# Designing a minibinder against a Winkia glutamine amidotransferase domain

The target is a glutamine amidotransferase type-2 domain-containing protein from Winkia.

Target sequence: MCRMLVYVGPRAKSPADILGNGLAELVDLSHEHCHGWGEATMDSAPGKFAVRRCLEPAFMCNEFARISRMPGKNVMLHLRQASTGMGKGFESSHPFVADGMAFCHNGVFARPGRLRKWLASVDGPMPKGICDSEAYFCAVRYYARSMDLPEAIAAAADKAIEVSDGQWLSLNAMVMTAQGVYVYNRFKEGTAMLKEIPDRYRIQVRGGATGHGFVAGSQGFSLGRPGQQQWMRNGQMLFARAGNGDAIDVTPAIGEASTAPPAHTVANQQVRVGVGA

Starting binder: MKLKLLDLEKLSDDRYLFIFQDEEGDYSLVYYDKKKDTMTSYRAMLPDELKDEAKKIIKDYVVNGKEFKKQ

The predicted pose of the binder on its target:
Amino acid sequence: MCRMLVYVGPRAKSPADILGNGLAELVDLSHEHCHGWGEATMDSAPGKFAVRRCLEPAFMCNEFARISRMPGKNVMLHLRQASTGMGKGFESSHPFVADGMAFCHNGVFARPGRLRKWLASVDGPMPKGICDSEAYFCAVRYYARSMDLPEAIAAAADKAIEVSDGQWLSLNAMVMTAQGVYVYNRFKEGTAMLKEIPDRYRIQVRGGATGHGFVAGSQGFSLGRPGQQQWMRNGQMLFARAGNGDAIDVTPAIGEASTAPPAHTVANQQVRVGVGA
Amino acid sequence: MKLKLLDLEKLSDDRYLFIFQDEEGDYSLVYYDKKKDTMTSYRAMLPDELKDEAKKIIKDYVVNGKEFKKQ
Repeated sequence: MCRMLVYVGPRAKSPADILGNGLAELVDLSHEHCHGWGEATMDSAPGKFAVRRCLEPAFMCNEFARISRMPGKNVMLHLRQASTGMGKGFESSHPFVADGMAFCHNGVFARPGRLRKWLASVDGPMPKGICDSEAYFCAVRYYARSMDLPEAIAAAADKAIEVSDGQWLSLNAMVMTAQGVYVYNRFKEGTAMLKEIPDRYRIQVRGGATGHGFVAGSQGFSLGRPGQQQWMRNGQMLFARAGNGDAIDVTPAIGEASTAPPAHTVANQQVRVGVGA
Repeated sequence: MKLKLLDLEKLSDDRYLFIFQDEEGDYSLVYYDKKKDTMTSYRAMLPDELKDEAKKIIKDYVVNGKEFKKQ
């Protein structure tokens, strides 16, 4: 299982500044079968990503210690689960970057080869490797040719679920663009994993309401301000604007309306992201 | 669908990692616990329909003493 973190805001902050004591918690997860990490930043120019990757676990990596103190206004970090001596790290290395997007996925789905076959059949973007996360990203890139990015992310997740024959755990994704970051909380209910760790695939968020930045992160570490983070709901998508980090709910209405019981909800509304809302 | 064993690593006396590739070219990473007789997959998911074939291959190496030679 991997862990991921994103920050966008008006002030450059390092991972250490963003997370406080949560940085040590995140690094401690790398002792438990986490191998390697990747970072994408977008500070030299909008849509221009600087990417750093290392195959060493974060707890023992000097480069990770260095980047954890490097400030950025747009920071995406991914710690990956154990890679068992396959030796071909780059084709499976988050963040994936293409088409002005930096992409991270936290989770797994079965049968990614079916997704690659489908992408070929529609003349879609093709992954360089065979991992499920890159194929998922290529599906996002395909749908983004014809629809807005929130809908494209949700459609790509639906296709991944379809080709897996319902054999998946999580399609949680973070997608950084020149305009800001999309955070999608999407996981399968009722799994054995969730019986043991009910919040395992919930995404935490902090800020996003006052122009002072936005933080989103996987379960398992603090976002640096105890009592100020809030869980996203399953199926929710947030967009946090580059520059100020103000966030809105951009959950596609079609997918939510087709699967949820009527909640007597008034029309979908723009909301500020609700840590403490 | 037929599984090909690409790699086998003994992690401890009772724990193993098997790396399979299926006919679609997909990898599956399967952790096997000999004491519990359990398979778990954390990263490259083994599809449910391949679990019986994977277990047969695992038993050949873990129980029946087959030797793995990496090509």

All structures and binding effects described here come from computation, not experiment.

## Trial 1

Q: The binder's loop residue Glu24 hydrogen-bonds through its backbone to the target's Arg116. What does E24K do?

A: The variant is predicted to bind much worse, with no reliable placement on the target. Lysine probably brings an unwelcome positive charge to an arginine-rich surface. The starting design remains the running best.

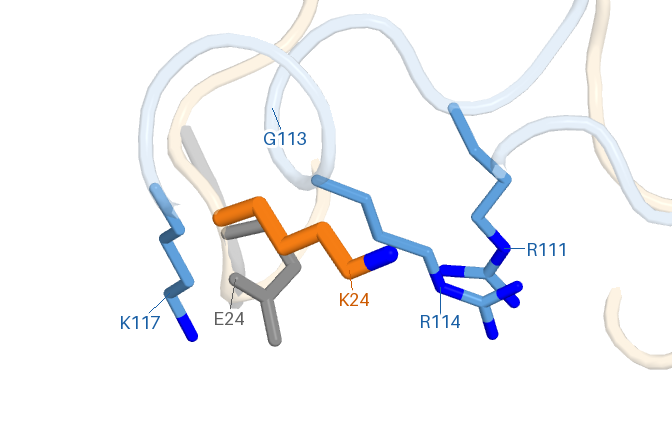
E24K overlaid on the earlier pose, with the old side chain gray, the new one orange, and target residues Arg111, Gly113, Arg114 and Lys117 blue. Each close-up shows one of several predicted models, with close polar atoms joined by dashes; the text counts only contacts that most of the models share.

## Trial 2

Q: Leu17, in the binder's second strand, only grazes the target's Thr84. How does L17A fare?

A: It is predicted to bind better and joins the running best. Ala17 rests against Thr84, and the binder's Asp7 and Glu9 gain contact with target Met86. Binder Met1 loses target Arg111, and binder Tyr27 loses Met86. The smaller side chain may let the sheet settle closer to this target loop.

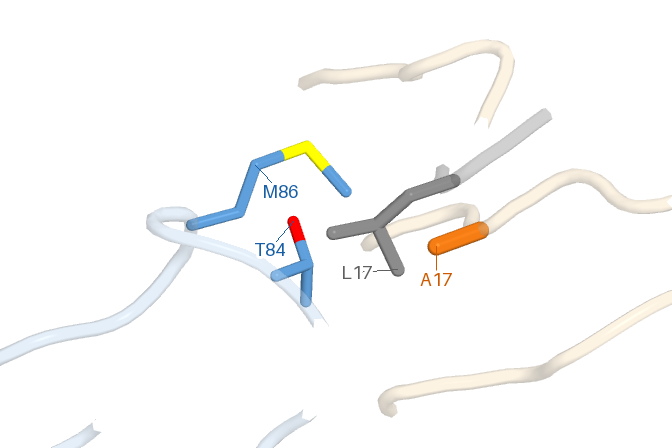
L17A beside the target's Thr84 and Met86.

## Trial 3

Q: Phe18, next along the binder's strand, brushes the target's Met86. What follows from F18Y?

A: The design is predicted to bind worse, so Phe18 stays. Tyr18 has no consistent contact with the target. Its hydroxyl might disturb the binder's own packing, but the contacts offer little explanation.

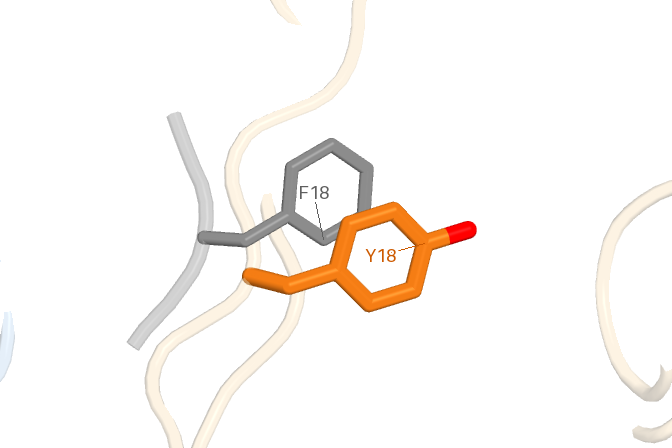
F18Y, with no target residue near enough to show.

## Trial 4

Q: Leu8, in the binder's first strand, lightly touches target Met86. Does L8A matter?

A: This variant is predicted to bind about as well as the running best and is not kept. Ala8 has the same marginal contact, suggesting that leucine's bulk adds little to the interface.

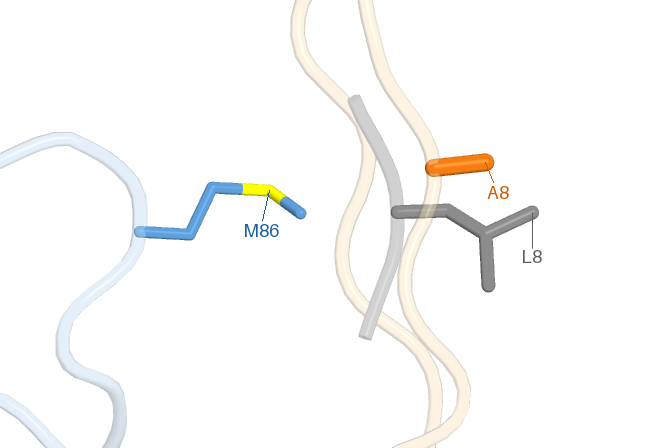
L8A near the target's Met86.

## Trial 5

Q: Asp7, also in the binder's first strand, lies against target Met86. What is the effect of D7L?

A: With leucine, the design is predicted to bind worse, and Asp7 is retained. Leu7 merely skims target Gly85. Elsewhere, binder Leu29 gains contact with Met86, while binder Tyr31 loses target Thr84. Leucine seems to fit this spot less well, despite the hydrophobic methionine nearby.

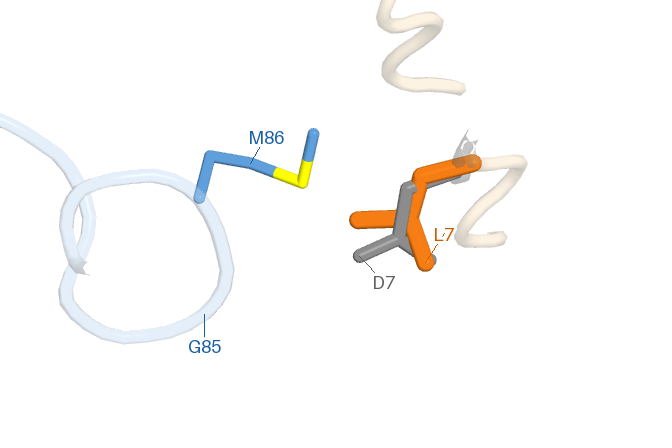
D7L with the target's Gly85 and Met86.

## Trial 6

Q: Asp22, in the binder's second strand, makes no lasting contact with the target. What happens with D22N?

A: The result is predicted to bind better, and D22N is carried forward. Asn22 has no stable target contact either, but others shift. Binder Arg15 hydrogen-bonds to target His33, binder Ala17 meets target Met86, and binder Tyr31 trades contact with target Thr84 for a hydrogen bond to the backbone of target Ser83. Removing the charge may adjust how the binder sits, though the link is unclear.

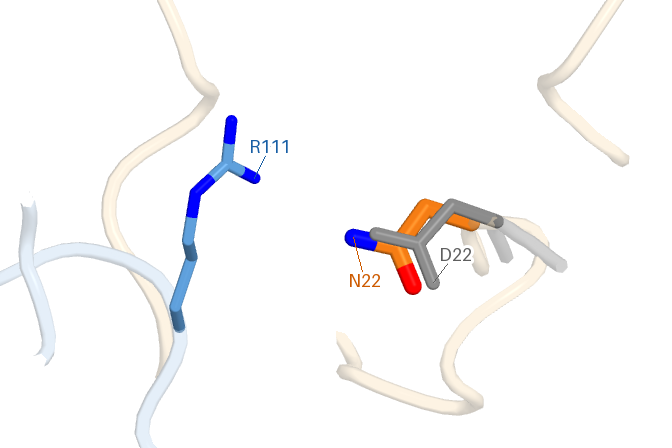
D22N with the target's Arg111.

## Trial 7

Q: The binder's loop residue Arg43 touches the target's Gly87 and Cys131, lies near its Arg80, and shares a backbone hydrogen bond with its Asp132. How does R43L compare?

A: It is predicted to bind better and becomes part of the running best. Leu43 keeps the Cys131 contact and the backbone bond, and now nestles against target Phe90 and Glu91. Binder Arg15 also gains a hydrogen bond to the backbone of target Glu32. Leucine likely relieves repulsion from Arg80 while giving Phe90 a nonpolar partner.

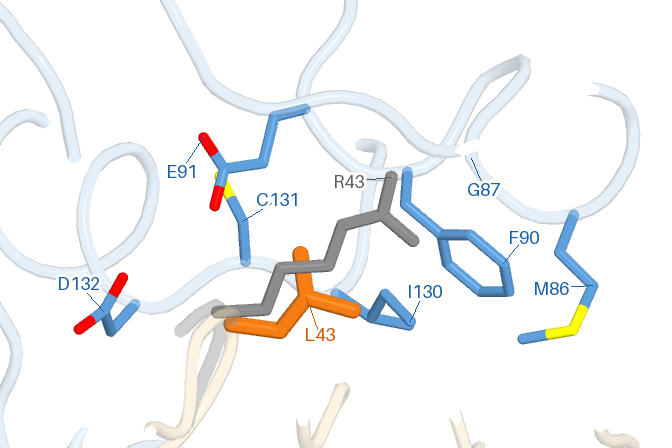
R43L among target residues including Gly87, Phe90, Glu91, Cys131 and Asp132.

## Trial 8

Q: Arg15, in the binder's second strand, hydrogen-bonds to the backbone of target Glu32. What comes of R15F?

A: The variant is predicted to bind much worse and is dropped. No dependable bound arrangement emerges. A phenyl ring cannot donate that hydrogen bond, which may help anchor this edge of the interface.

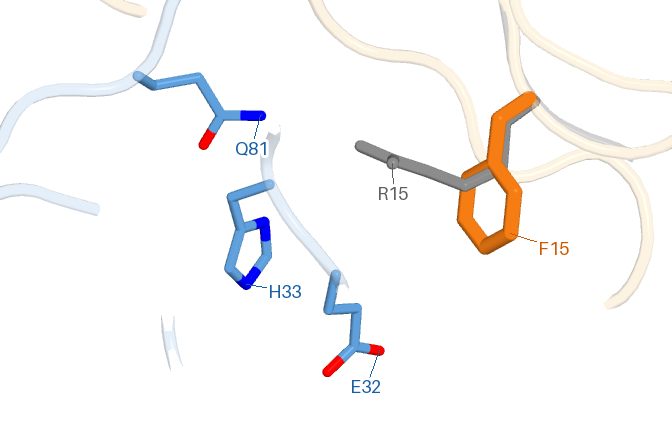
R15F overlaid on the earlier pose, near the target's Glu32, His33 and Gln81.

## Trial 9

Q: Tyr42, in the binder's fourth strand, sits against the target's Met1 and Gln81 and hydrogen-bonds to that methionine's backbone. What does Y42H change?

A: Predicted binding is essentially unchanged, and the running best keeps Tyr42. His42 loses Met1 but still leans on Gln81 and adds a hydrogen bond to it. Another polar ring can apparently fill this role.

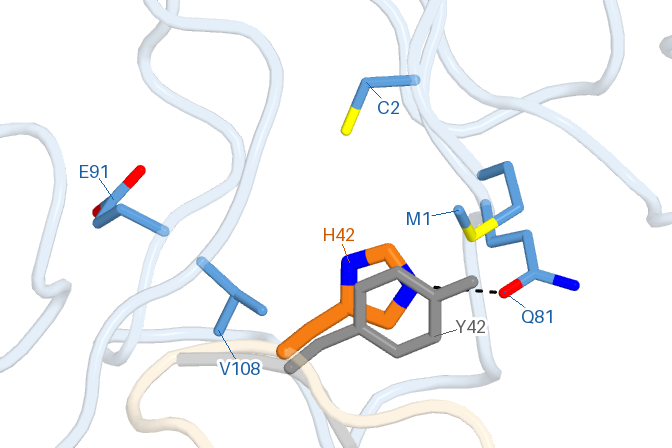
Y42H with the target's Met1, Cys2, Gln81, Glu91 and Val108.

## Trial 10

Q: The binder's loop residue Met45 tucks among the target's Val108, Phe109, Ala110, Gln167, Trp168 and Leu169, sharing a backbone hydrogen bond with Phe109. How does M45F turn out?

A: Phenylalanine gives a design predicted to bind much worse, so Met45 stays. Phe45 loses Trp168 while keeping the other contacts. A rigid ring probably cannot follow the pocket's shape as flexible methionine does.

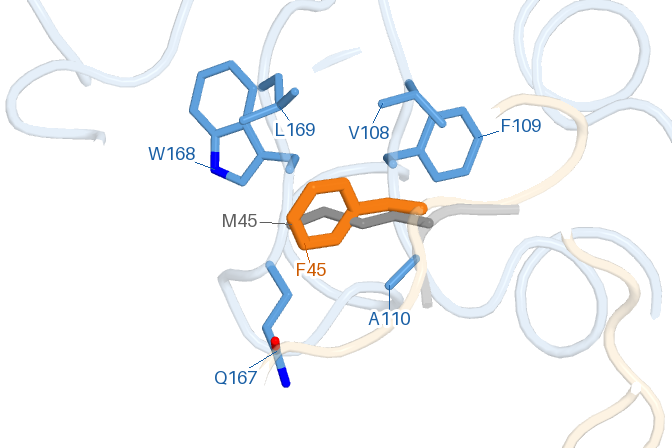
M45F amid the target's Val108, Phe109, Ala110, Gln167, Trp168 and Leu169.

## Trial 11

Q: Leu46, in the same binder loop, has no persistent target contact. What does L46V do?

A: It is predicted to bind much worse, its position on the target is uncertain, and it is discarded. Interface contacts do not explain this. The shorter, beta-branched valine might distort the loop that presents the binder's Leu43 and Met45.

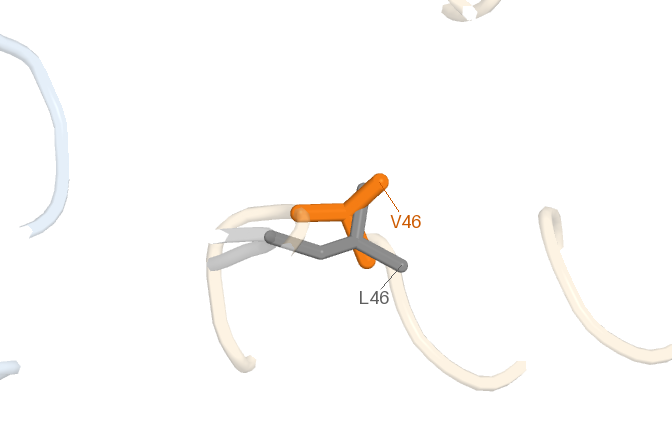
L46V overlaid on the earlier pose, with no target residue close enough to draw.

## Trial 12

Q: Ile19, in the binder's second strand, presses against target Met86 and Phe90. What is the result of I19Y?

A: The two designs are predicted to bind about equally, and Ile19 is retained. Tyr19 keeps both contacts and reaches target Gly87. Binder Tyr31 gains packing against target Ser83, but binder Arg15 loses its bond to target Glu32, so gains and losses may cancel.

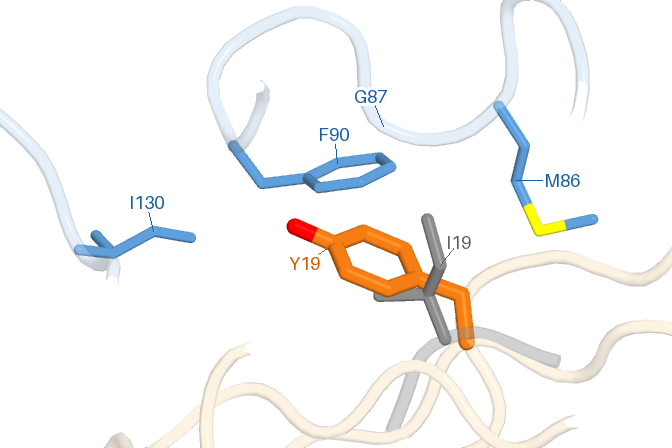
I19Y beside the target's Met86, Gly87, Phe90 and Ile130.

## Trial 13

Q: The binder's Asp7 still rests on target Met86. How does D7L fare with D22N and R43L present?

A: Here it is predicted to bind much worse, and Asp7 stays. The complex is too uncertain for new contacts to be read. Both attempts suggest that aspartate's size or polarity suits this position better than leucine's.

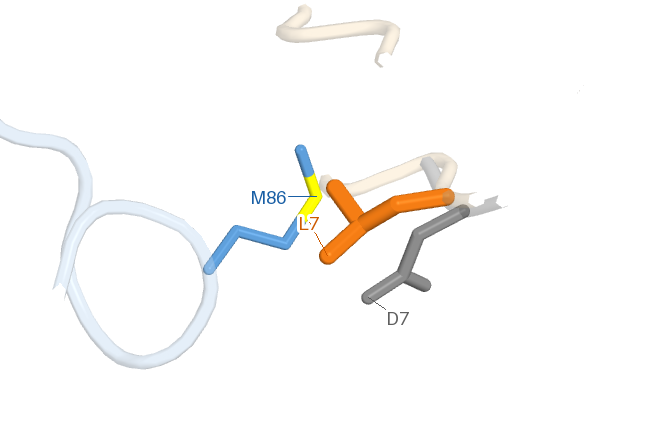
D7L overlaid on the earlier pose, next to the target's Met86.

## Trial 14

Q: Tyr31, in the binder's third strand, contacts target Gln81 and hydrogen-bonds to both the backbone and side chain of target Ser83. What follows from Y31L?

A: This design is predicted to bind much worse and is set aside. The binder adopts a different pose, with Leu31 against target Ala192. Losing the ring and its hydroxyl probably removes an anchor that orients the sheet.

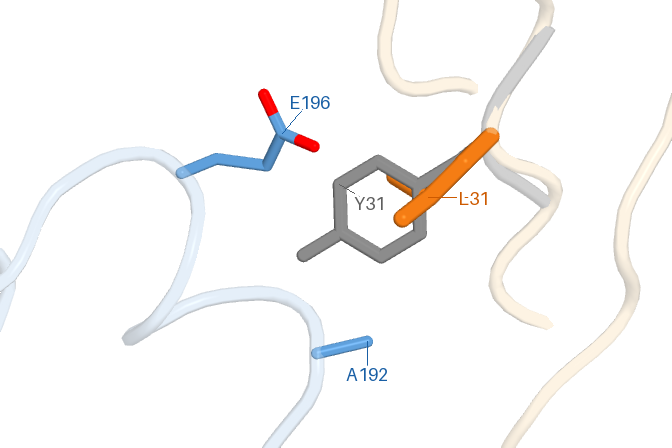
Y31L with the two binders overlaid, beside the target's Ala192 and Glu196.

## Trial 15

Q: The binder's Tyr42 touches the target's Met1 and Gln81, with a hydrogen bond to the Met1 backbone. What happens with Y42N?

A: The asparagine variant is predicted to bind worse and is not adopted. Asn42 hydrogen-bonds to the Gln81 backbone but packs against neither residue. Since histidine also loses Met1 at no clear cost, the missing ring contact with Gln81 is the likelier cause.

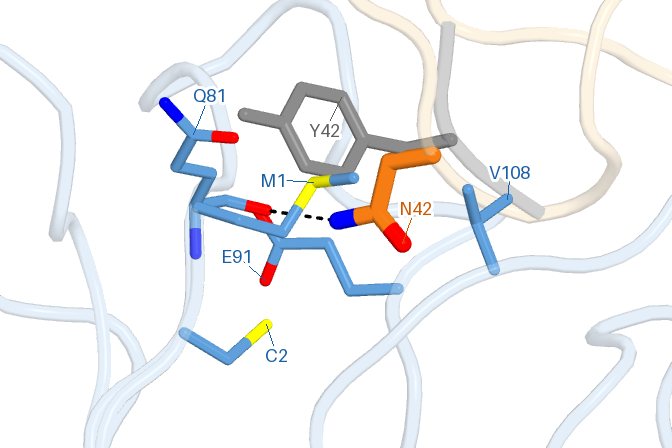
Y42N with the target's Met1, Cys2, Gln81, Glu91 and Val108.

## The resulting design

The best design combines L17A, D22N and R43L. It is predicted to bind much better than the start, and its interface is modelled with confidence.

Final binder: MKLKLLDLEKLSDDRYAFIFQNEEGDYSLVYYDKKKDTMTSYLAMLPDELKDEAKKIIKDYVVNGKEFKKQ

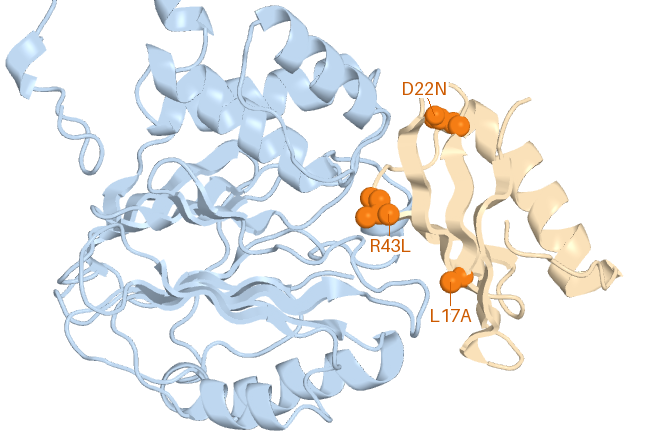
The final complex, with the target pale blue, the binder pale orange, and side chains that differ from the start as orange spheres.

## What this target wants

The predictions favor nonpolar side chains on the binder's contact loop: leucine at 43 against target Phe90, and flexible methionine at 45 in the pocket by target Trp168. Along the binder's sheet, they favor small alanine at 17, aspartate at 7, and isoleucine or tyrosine at 19, all near target Met86.

The favored polar anchors on the binder are Arg15, Tyr31 and a polar ring at 42. Its acidic Glu24, Asp26 and Glu49 form modelled salt bridges with the target patch of Arg111, Arg114 and Arg116, although only position 24 is tested. Neutral asparagine is preferred to aspartate at 22.

The predictions disfavor positive charge at binder positions 24 and 43, phenylalanine at 15 or 45, leucine at 7 or 31, and asparagine at 42. Even conservative substitutions with little target contact, such as F18Y and L46V, can weaken predicted binding.